The surface this nanobody (VHH) covers is a helical patch and the neighbouring strand of an ABM domain-containing protein from Actinomycetota. All structures and binding effects here are inferred by computation, not measured.

Target sequence: MSVVVVAVLTPKPDRRGEVRAALVEAVEATHHEPGCELYSLNENDGAFVFVERWASREALDAHLAGPVLKKLGAVFADAVVDSNVQILSPVAAGDPAKSSV

Starting nanobody: EVQLLESGGGEVQPGGSLRLSCAASGFTFSDYDMSWYRQAPGKQREWVSTITKGGTTYYAESVKGRFTISRDNAKNTLYLQMSSLRAEDTAVYYCAKWQQDIDGGRYTQLFPDYWGQGTLVTVKP

Predicted complex (target, then binder):
Amino acid sequence: MSVVVVAVLTPKPDRRGEVRAALVEAVEATHHEPGCELYSLNENDGAFVFVERWASREALDAHLAGPVLKKLGAVFADAVVDSNVQILSPVAAGDPAKSSV
Amino acid sequence: EVQLLESGGGEVQPGGSLRLSCAASGFTFSDYDMSWYRQAPGKQREWVSTITKGGTTYYAESVKGRFTISRDNAKNTLYLQMSSLRAEDTAVYYCAKWQQDIDGGRYTQLFPDYWGQGTLVTVKP
């Protein structure tokens, strides 16, 4: 079953550039991970937002436990003030071309 | 109250070995992923190794083949066996506890929520 993730990261304002660079590197690495169907980094004034799709919960769990995210943990502990991660199931509704992530 | 207490650090010659321990209390140890991080003087803290609650292990490239992470859930203790030590391994080593929420679709943190006080490992030429 496909799994959707939305993750919101709030960096310290004076560390935003460092966080952004680390996140871009993580995107490139994550695109090579088994089961990664979408790993999209987005931003606004105050936050970075990932929109992700994984082929299975097992693929997501491997990603969450894996080296890419564990390396980010060192940066995030000092440079990120908040994070919120939602692990979601798709709801089938309407036109799949417009309702799927 | 969550507590993590590292021990086993010390001075060692290049090529030597040390075993670090982290005694954990204040939470159900077996339910959480655990990591080792290190920080050399004047440098940023860096990730060393992680062991999941299910026992799967991961290592930073710089320590692969030399370090082994393990856990004893009955003793609430995390271990790091270090061998073939090099001068660049000199650092304060920290035990870290991950926050997790696998129920209800919420995963609240992407960084450790508790850290130990650290134990110093010095590799002298």

Numbering is sequential along each chain, not an antibody scheme, and all mutations are in the binder. At the start, binder Y37, W47, T50 and W98 surround K70 on a target helix, while CDR3 reaches across target F76 to the strand at V85.

The first mutant is D33W, at a CDR1 aspartate that only grazes target K70. It comes out behind the start in the prediction and has no reliable pose. A bulky indole may suit the lysine's surroundings less than a small acid does.

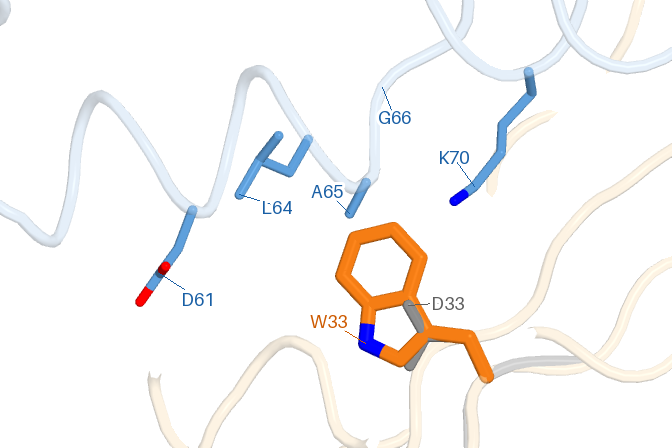
D33W overlaid on the earlier pose near target A65 and K70, with the old side chain gray, the new one orange and target residues blue. Throughout, dashed lines are the polar contacts of just the one model drawn; only those that persist from model to model count as bonds in the text.

T52L/Q100L/F111I changes a CDR2 threonine that brushes target A65, a CDR3 glutamine with no steady partner, and a CDR3 phenylalanine lying on target G73, F76, A77 and V80. The prediction puts it far ahead, making it the best design so far. L52 now sits against target A65, L100 still has no steady partner, and I111 keeps the old contacts except target V80. Binder D33 gains a salt bridge to target K70, while binder Y58 leaves target A65. Better nonpolar fit and the new charge pair could both help, but no single mutation can take the credit.

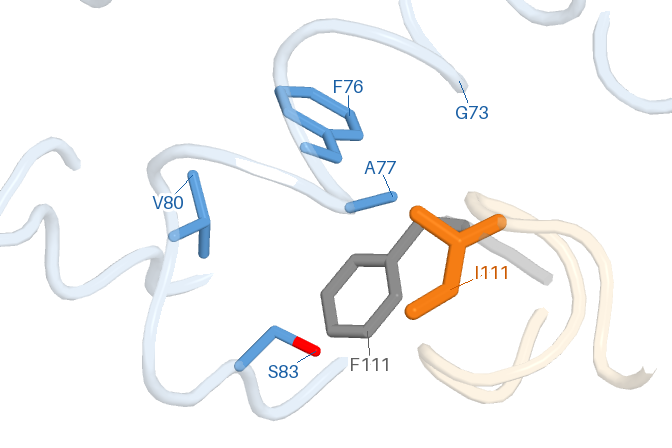
F111I beside target G73, F76, A77 and V80.

On that background, D33N/G105F/L110K alters the salt-bridging aspartate, a CDR3 glycine skimming target V85 and I87, and a CDR3 leucine resting on target F76 and V85. It comes out far behind, with no dependable placement. Losing the charge pair, crowding the strand and putting lysine on a nonpolar patch are all plausible causes.

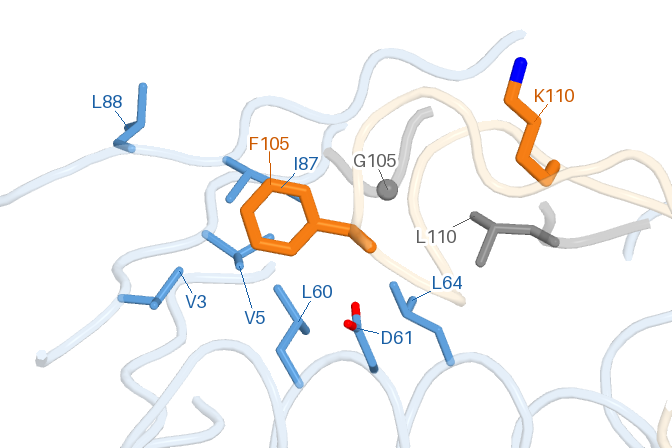
L110K and G105F overlaid on the earlier pose, with target V5, L64 and I87.

Y58D replaces a CDR2 tyrosine that now lies over target G66 and P67. This mutant falls far behind in the prediction and finds no convincing pose. Glycine and proline offer a surface that an aromatic ring can cover, which a short carboxylate probably cannot.

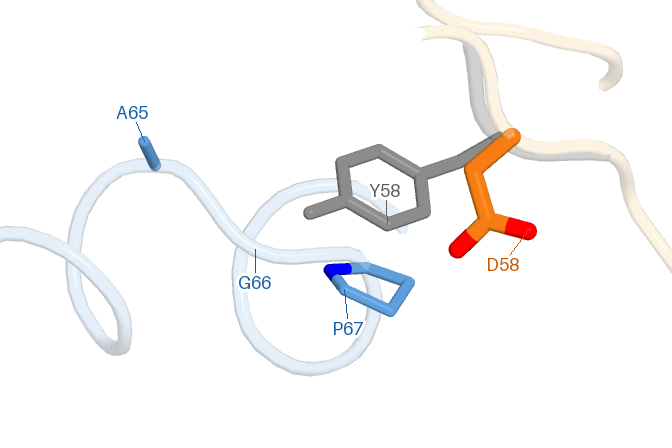
Y58D superimposed on the earlier pose beside target A65, G66 and P67.

D33S changes only the aspartate paired with target K70. It lands far behind the best design so far, and its binding mode is uncertain. Serine is small and polar, so the likely problem is the missing negative charge.

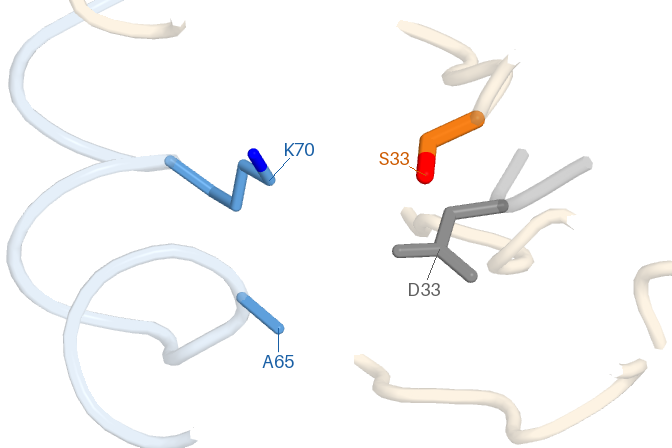
D33S with target A65 and K70.

Y107F removes the hydroxyl from a CDR3 tyrosine that currently leans on target S83. The prediction is about level, so tyrosine stays. F107 makes only glancing contact with target S83 and N84, and binder R45 picks up a salt bridge to target D78. The hydroxyl appears to add little.

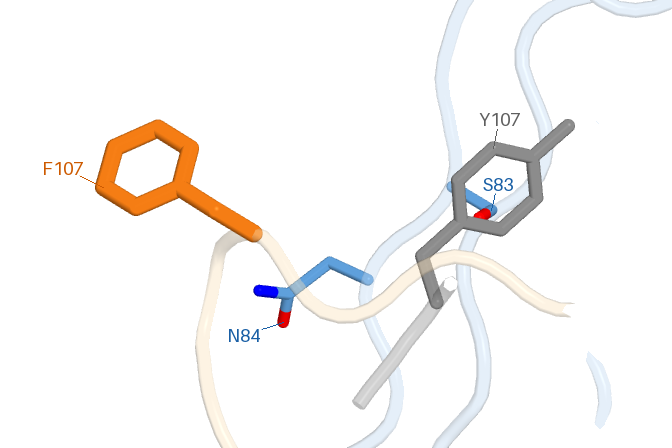
Y107F near target S83 and N84, with the old binder overlaid on the new pose.

In D103Y, the residue replaced is a CDR3 aspartate just within reach of target R57. The mutant comes out far behind and cannot be placed reliably. So faint a contact does not explain the drop, though longer-range attraction or loop shape might.

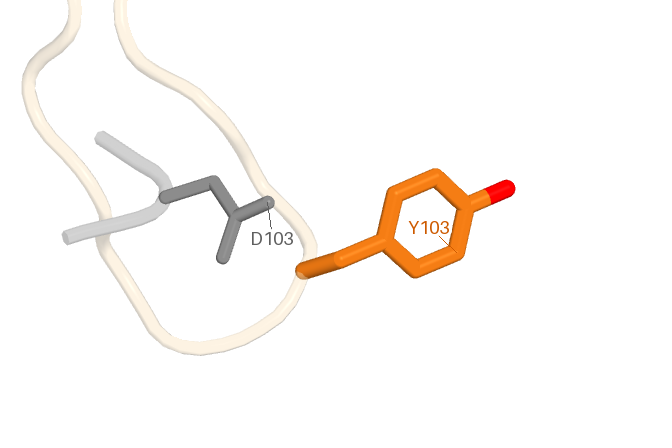
D103Y overlaid on the earlier pose, with no target residue close enough to draw.

D33N/G105R/L110H returns to the partner of target K70, the glycine near target V85 and I87, and the leucine on target F76 and V85. The prediction leaves it far behind, without a trustworthy pose. It removes the acid and makes a hydrophobic contact more polar, but these possible costs cannot be separated from that of the arginine.

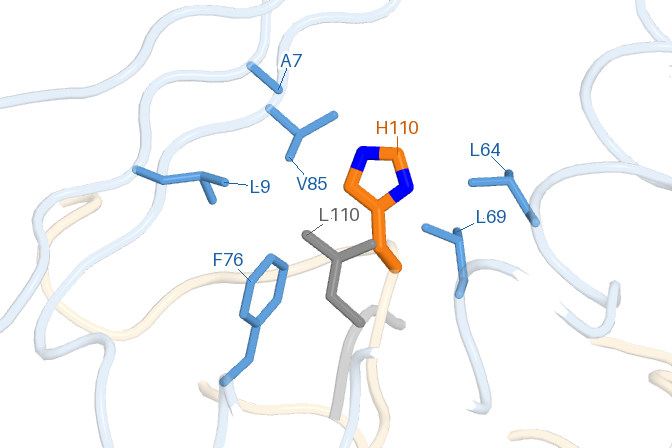
L110H among target L9, L69, F76 and V85.

D103E lengthens the acid near target R57 by one methylene. It comes out roughly even and is not carried forward. E103 has no persistent target contact, while binder Y107 gains packing against target V85. Taken with D103Y, this suggests that keeping an acid here matters more than a specific contact.

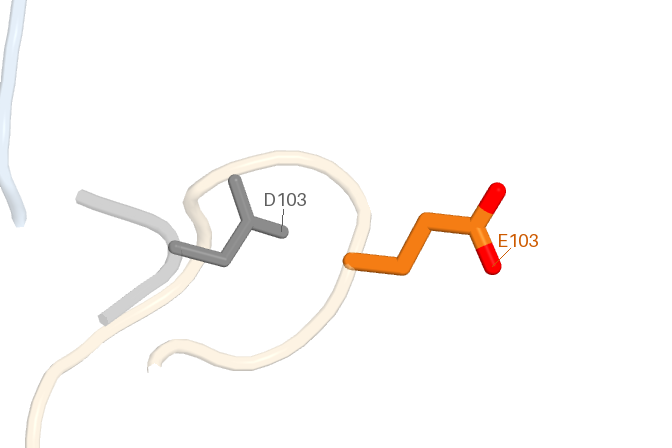
D103E with the old binder overlaid on the new pose and no target residue near enough to show.

T50W puts tryptophan in place of a CDR2 threonine that sits against target K70. It ends up far behind in the prediction, with no well-defined pose. Binder W47 and W98 already flank that lysine, so there is probably no room for another indole.

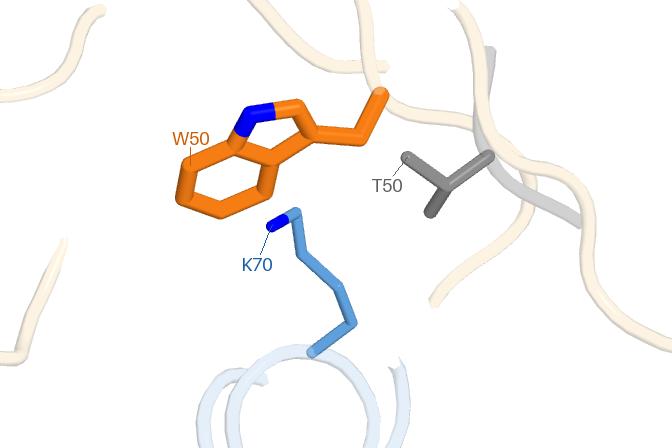
T50W next to target K70.

Y107V swaps the tyrosine on target S83 for a small branched residue. This comes out ahead and becomes the best design so far. V107 forms a backbone-to-backbone hydrogen bond with target V85 and nestles against target V85 and I87. Binder Q44, W98 and L100 also gain packing on target E18, G73 and L64, respectively. Valine favors an extended backbone, which may help CDR3 pair with the target strand.

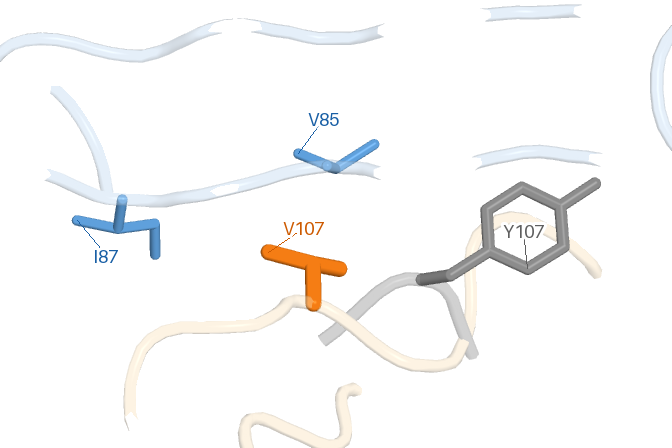
Y107V with target V85 and I87, the old binder overlaid on the new pose.

With V107 in place, W98D/G105Q/I111W changes three CDR3 residues. W98 touches target K70 and G73, G105 pairs its backbone with target I87, and I111 rests on target F76 and A77. The mutant comes out far behind in the prediction. Yet D98 forms a salt bridge with target K70, Q105 keeps the backbone bond and adds packing, and W111 spreads as far as target V80 and S83. Binder L110 loses target F76, however, and the ring at position 98 is gone. The added contacts apparently do not make up for those they replace.

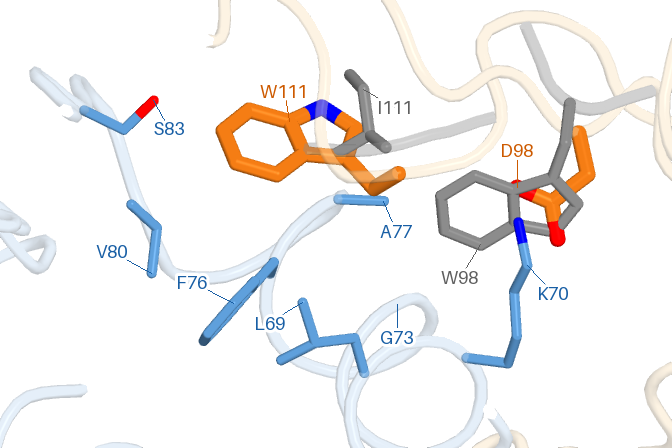
I111W and W98D with target K70, G73, F76 and A77.

R106N shortens a CDR3 arginine that lies along target Q86. The prediction places it behind. N106 only skims target V85 and Q86, and binder W98, L100 and I102 lose their packing on target G73, L64 and I87, respectively. The long arginine may help position the whole loop.

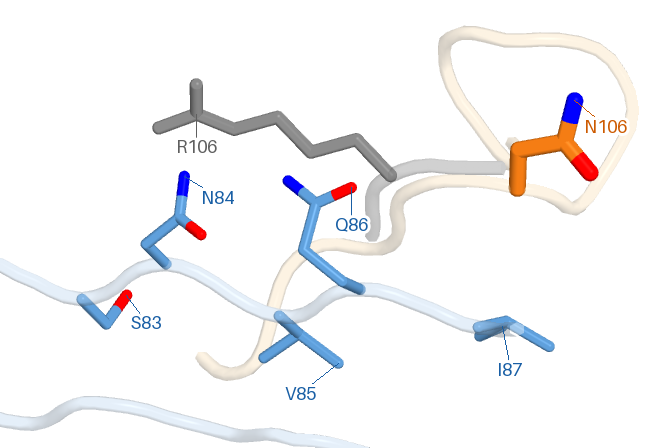
R106N alongside target S83 through I87.

W98D alone takes away the indole touching target K70 and G73. It comes out far behind, with no reliable pose. This mutation is therefore enough to cause a large predicted loss without G105Q or I111W, probably because an acid cannot replace the ring's broad packing surface.

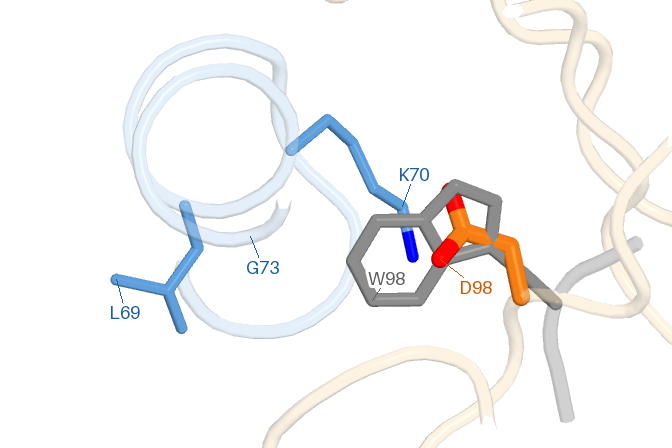
W98D near target L69, K70 and G73.

I111Q puts a polar amide where isoleucine meets target F76 and A77. It moves ahead in the prediction and is now the best design so far. Q111 keeps both contacts, and binder W115 gains packing against target A77. Glutamine's unbranched methylenes may preserve the fit while its amide stays solvated, although the contacts do not establish this.

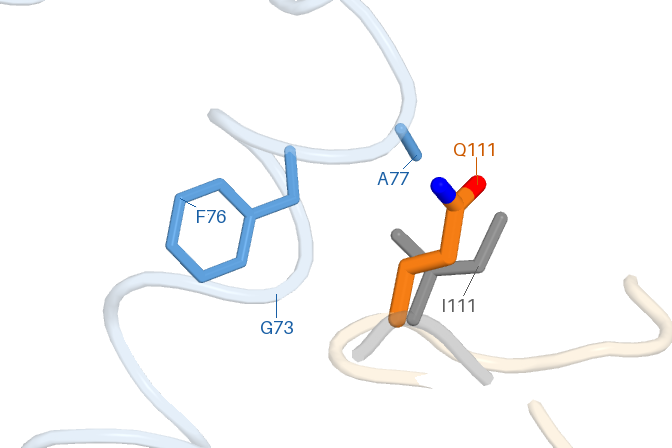
I111Q beside target G73, F76 and A77.

Built on that design, Y58W/R106M/V107L changes the ring over target G66 and P67, the arginine now lightly touching target S83 through Q86, and the valine paired with target V85. It falls far behind. The pose shifts: W58 keeps only target P67, M106 grazes target V85, and L107 has no steady contact. Binder Q44 loses its hydrogen bond to target E18, and binder L52 and W98 come off target A65 and G73. Disrupted strand pairing may contribute, but no one mutation can be blamed.

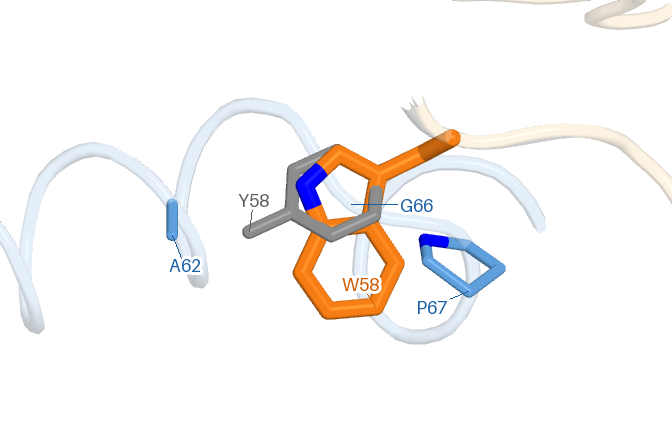
Y58W near target A62, G66 and P67, with the old binder overlaid on the new pose.

L52V trims the leucine resting on target A65. The prediction is essentially unchanged, and leucine is kept. V52 scarcely reaches that alanine, and binder Q44 loses its hydrogen bond to target E18, so neither interaction seems decisive.

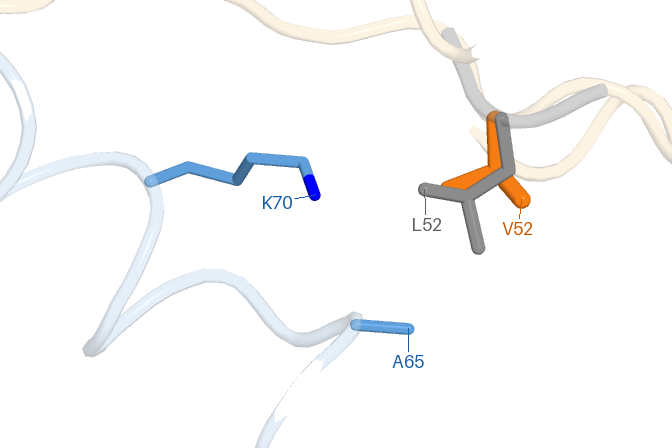
L52V with target A65 and K70.

Y58D/V107Y/L110F replaces the tyrosine covering target G66 and P67, the valine on target V85 and I87, and the leucine on target F76 and V85. It comes out far behind and lacks a credible pose. Y58D was costly alone and tyrosine trailed valine at 107, so this says little about L110F itself.

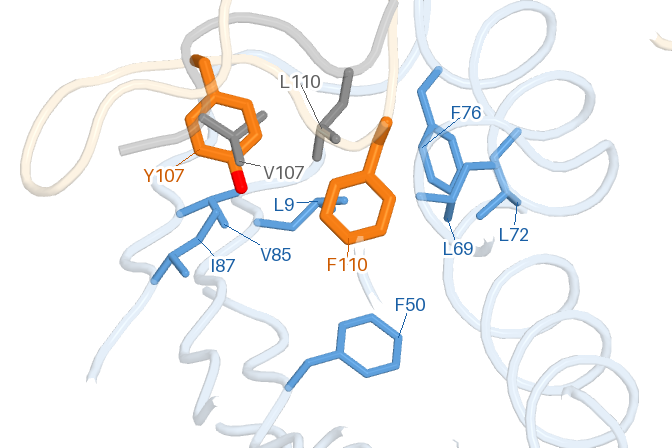
L110F and V107Y among target L9, F76, V85 and I87.

W98Y puts a different aromatic where tryptophan meets target K70 and G73. The prediction has it far behind, with its placement unresolved. Aromatic character alone seems insufficient, and the size and shape of the indole probably matter.

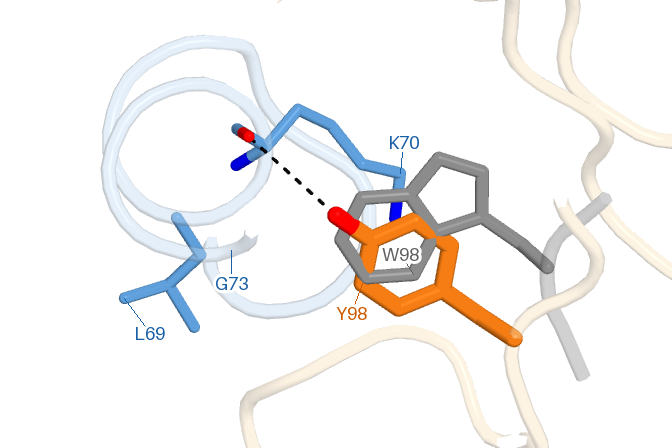
W98Y beside target L69, K70 and G73.

The best design overall is T52L/Q100L/Y107V/F111Q, which comes out far ahead of the start and has a confidently predicted interface.

Its sequence: EVQLLESGGGEVQPGGSLRLSCAASGFTFSDYDMSWYRQAPGKQREWVSTILKGGTTYYAESVKGRFTISRDNAKNTLYLQMSSLRAEDTAVYYCAKWQLDIDGGRVTQLQPDYWGQGTLVTVKP

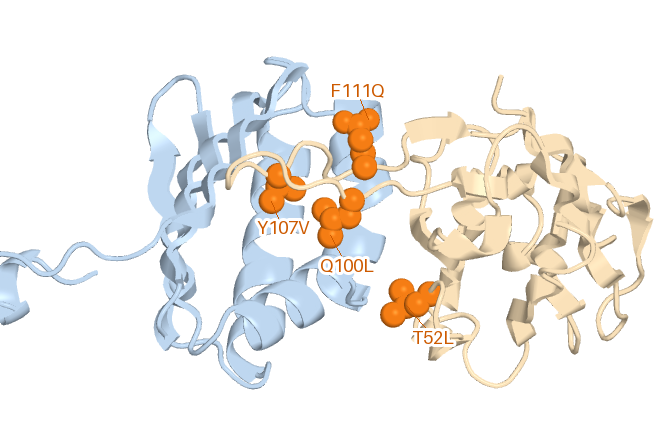
The whole final complex, with the target pale blue, the binder pale orange and side chains that differ from the start as orange spheres.

On the target's helical side, the predictions favor enclosing target K70 with an acid at binder position 33, tryptophan at 98 and a compact threonine at 50. Binder Y37 and W47 complete that enclosure, though neither is varied here. Nearby, binder Y58 covers target G66 and P67, and either leucine or valine serves at 52.

Along the target strand, they favor backbone pairing from binder G105 and V107 to target I87 and V85, with valine preferred over an aromatic at 107 and arginine over asparagine at 106. Binder L110 bridges target F76 and V85, although it is only ever changed in combination. At binder position 111, glutamine does better than isoleucine against target F76 and A77.

For predicted binding, avoid removing the acid at binder position 33, adding bulk at 50, trading the ring at 58 for aspartate, replacing W98, or putting tyrosine in place of the acid at 103.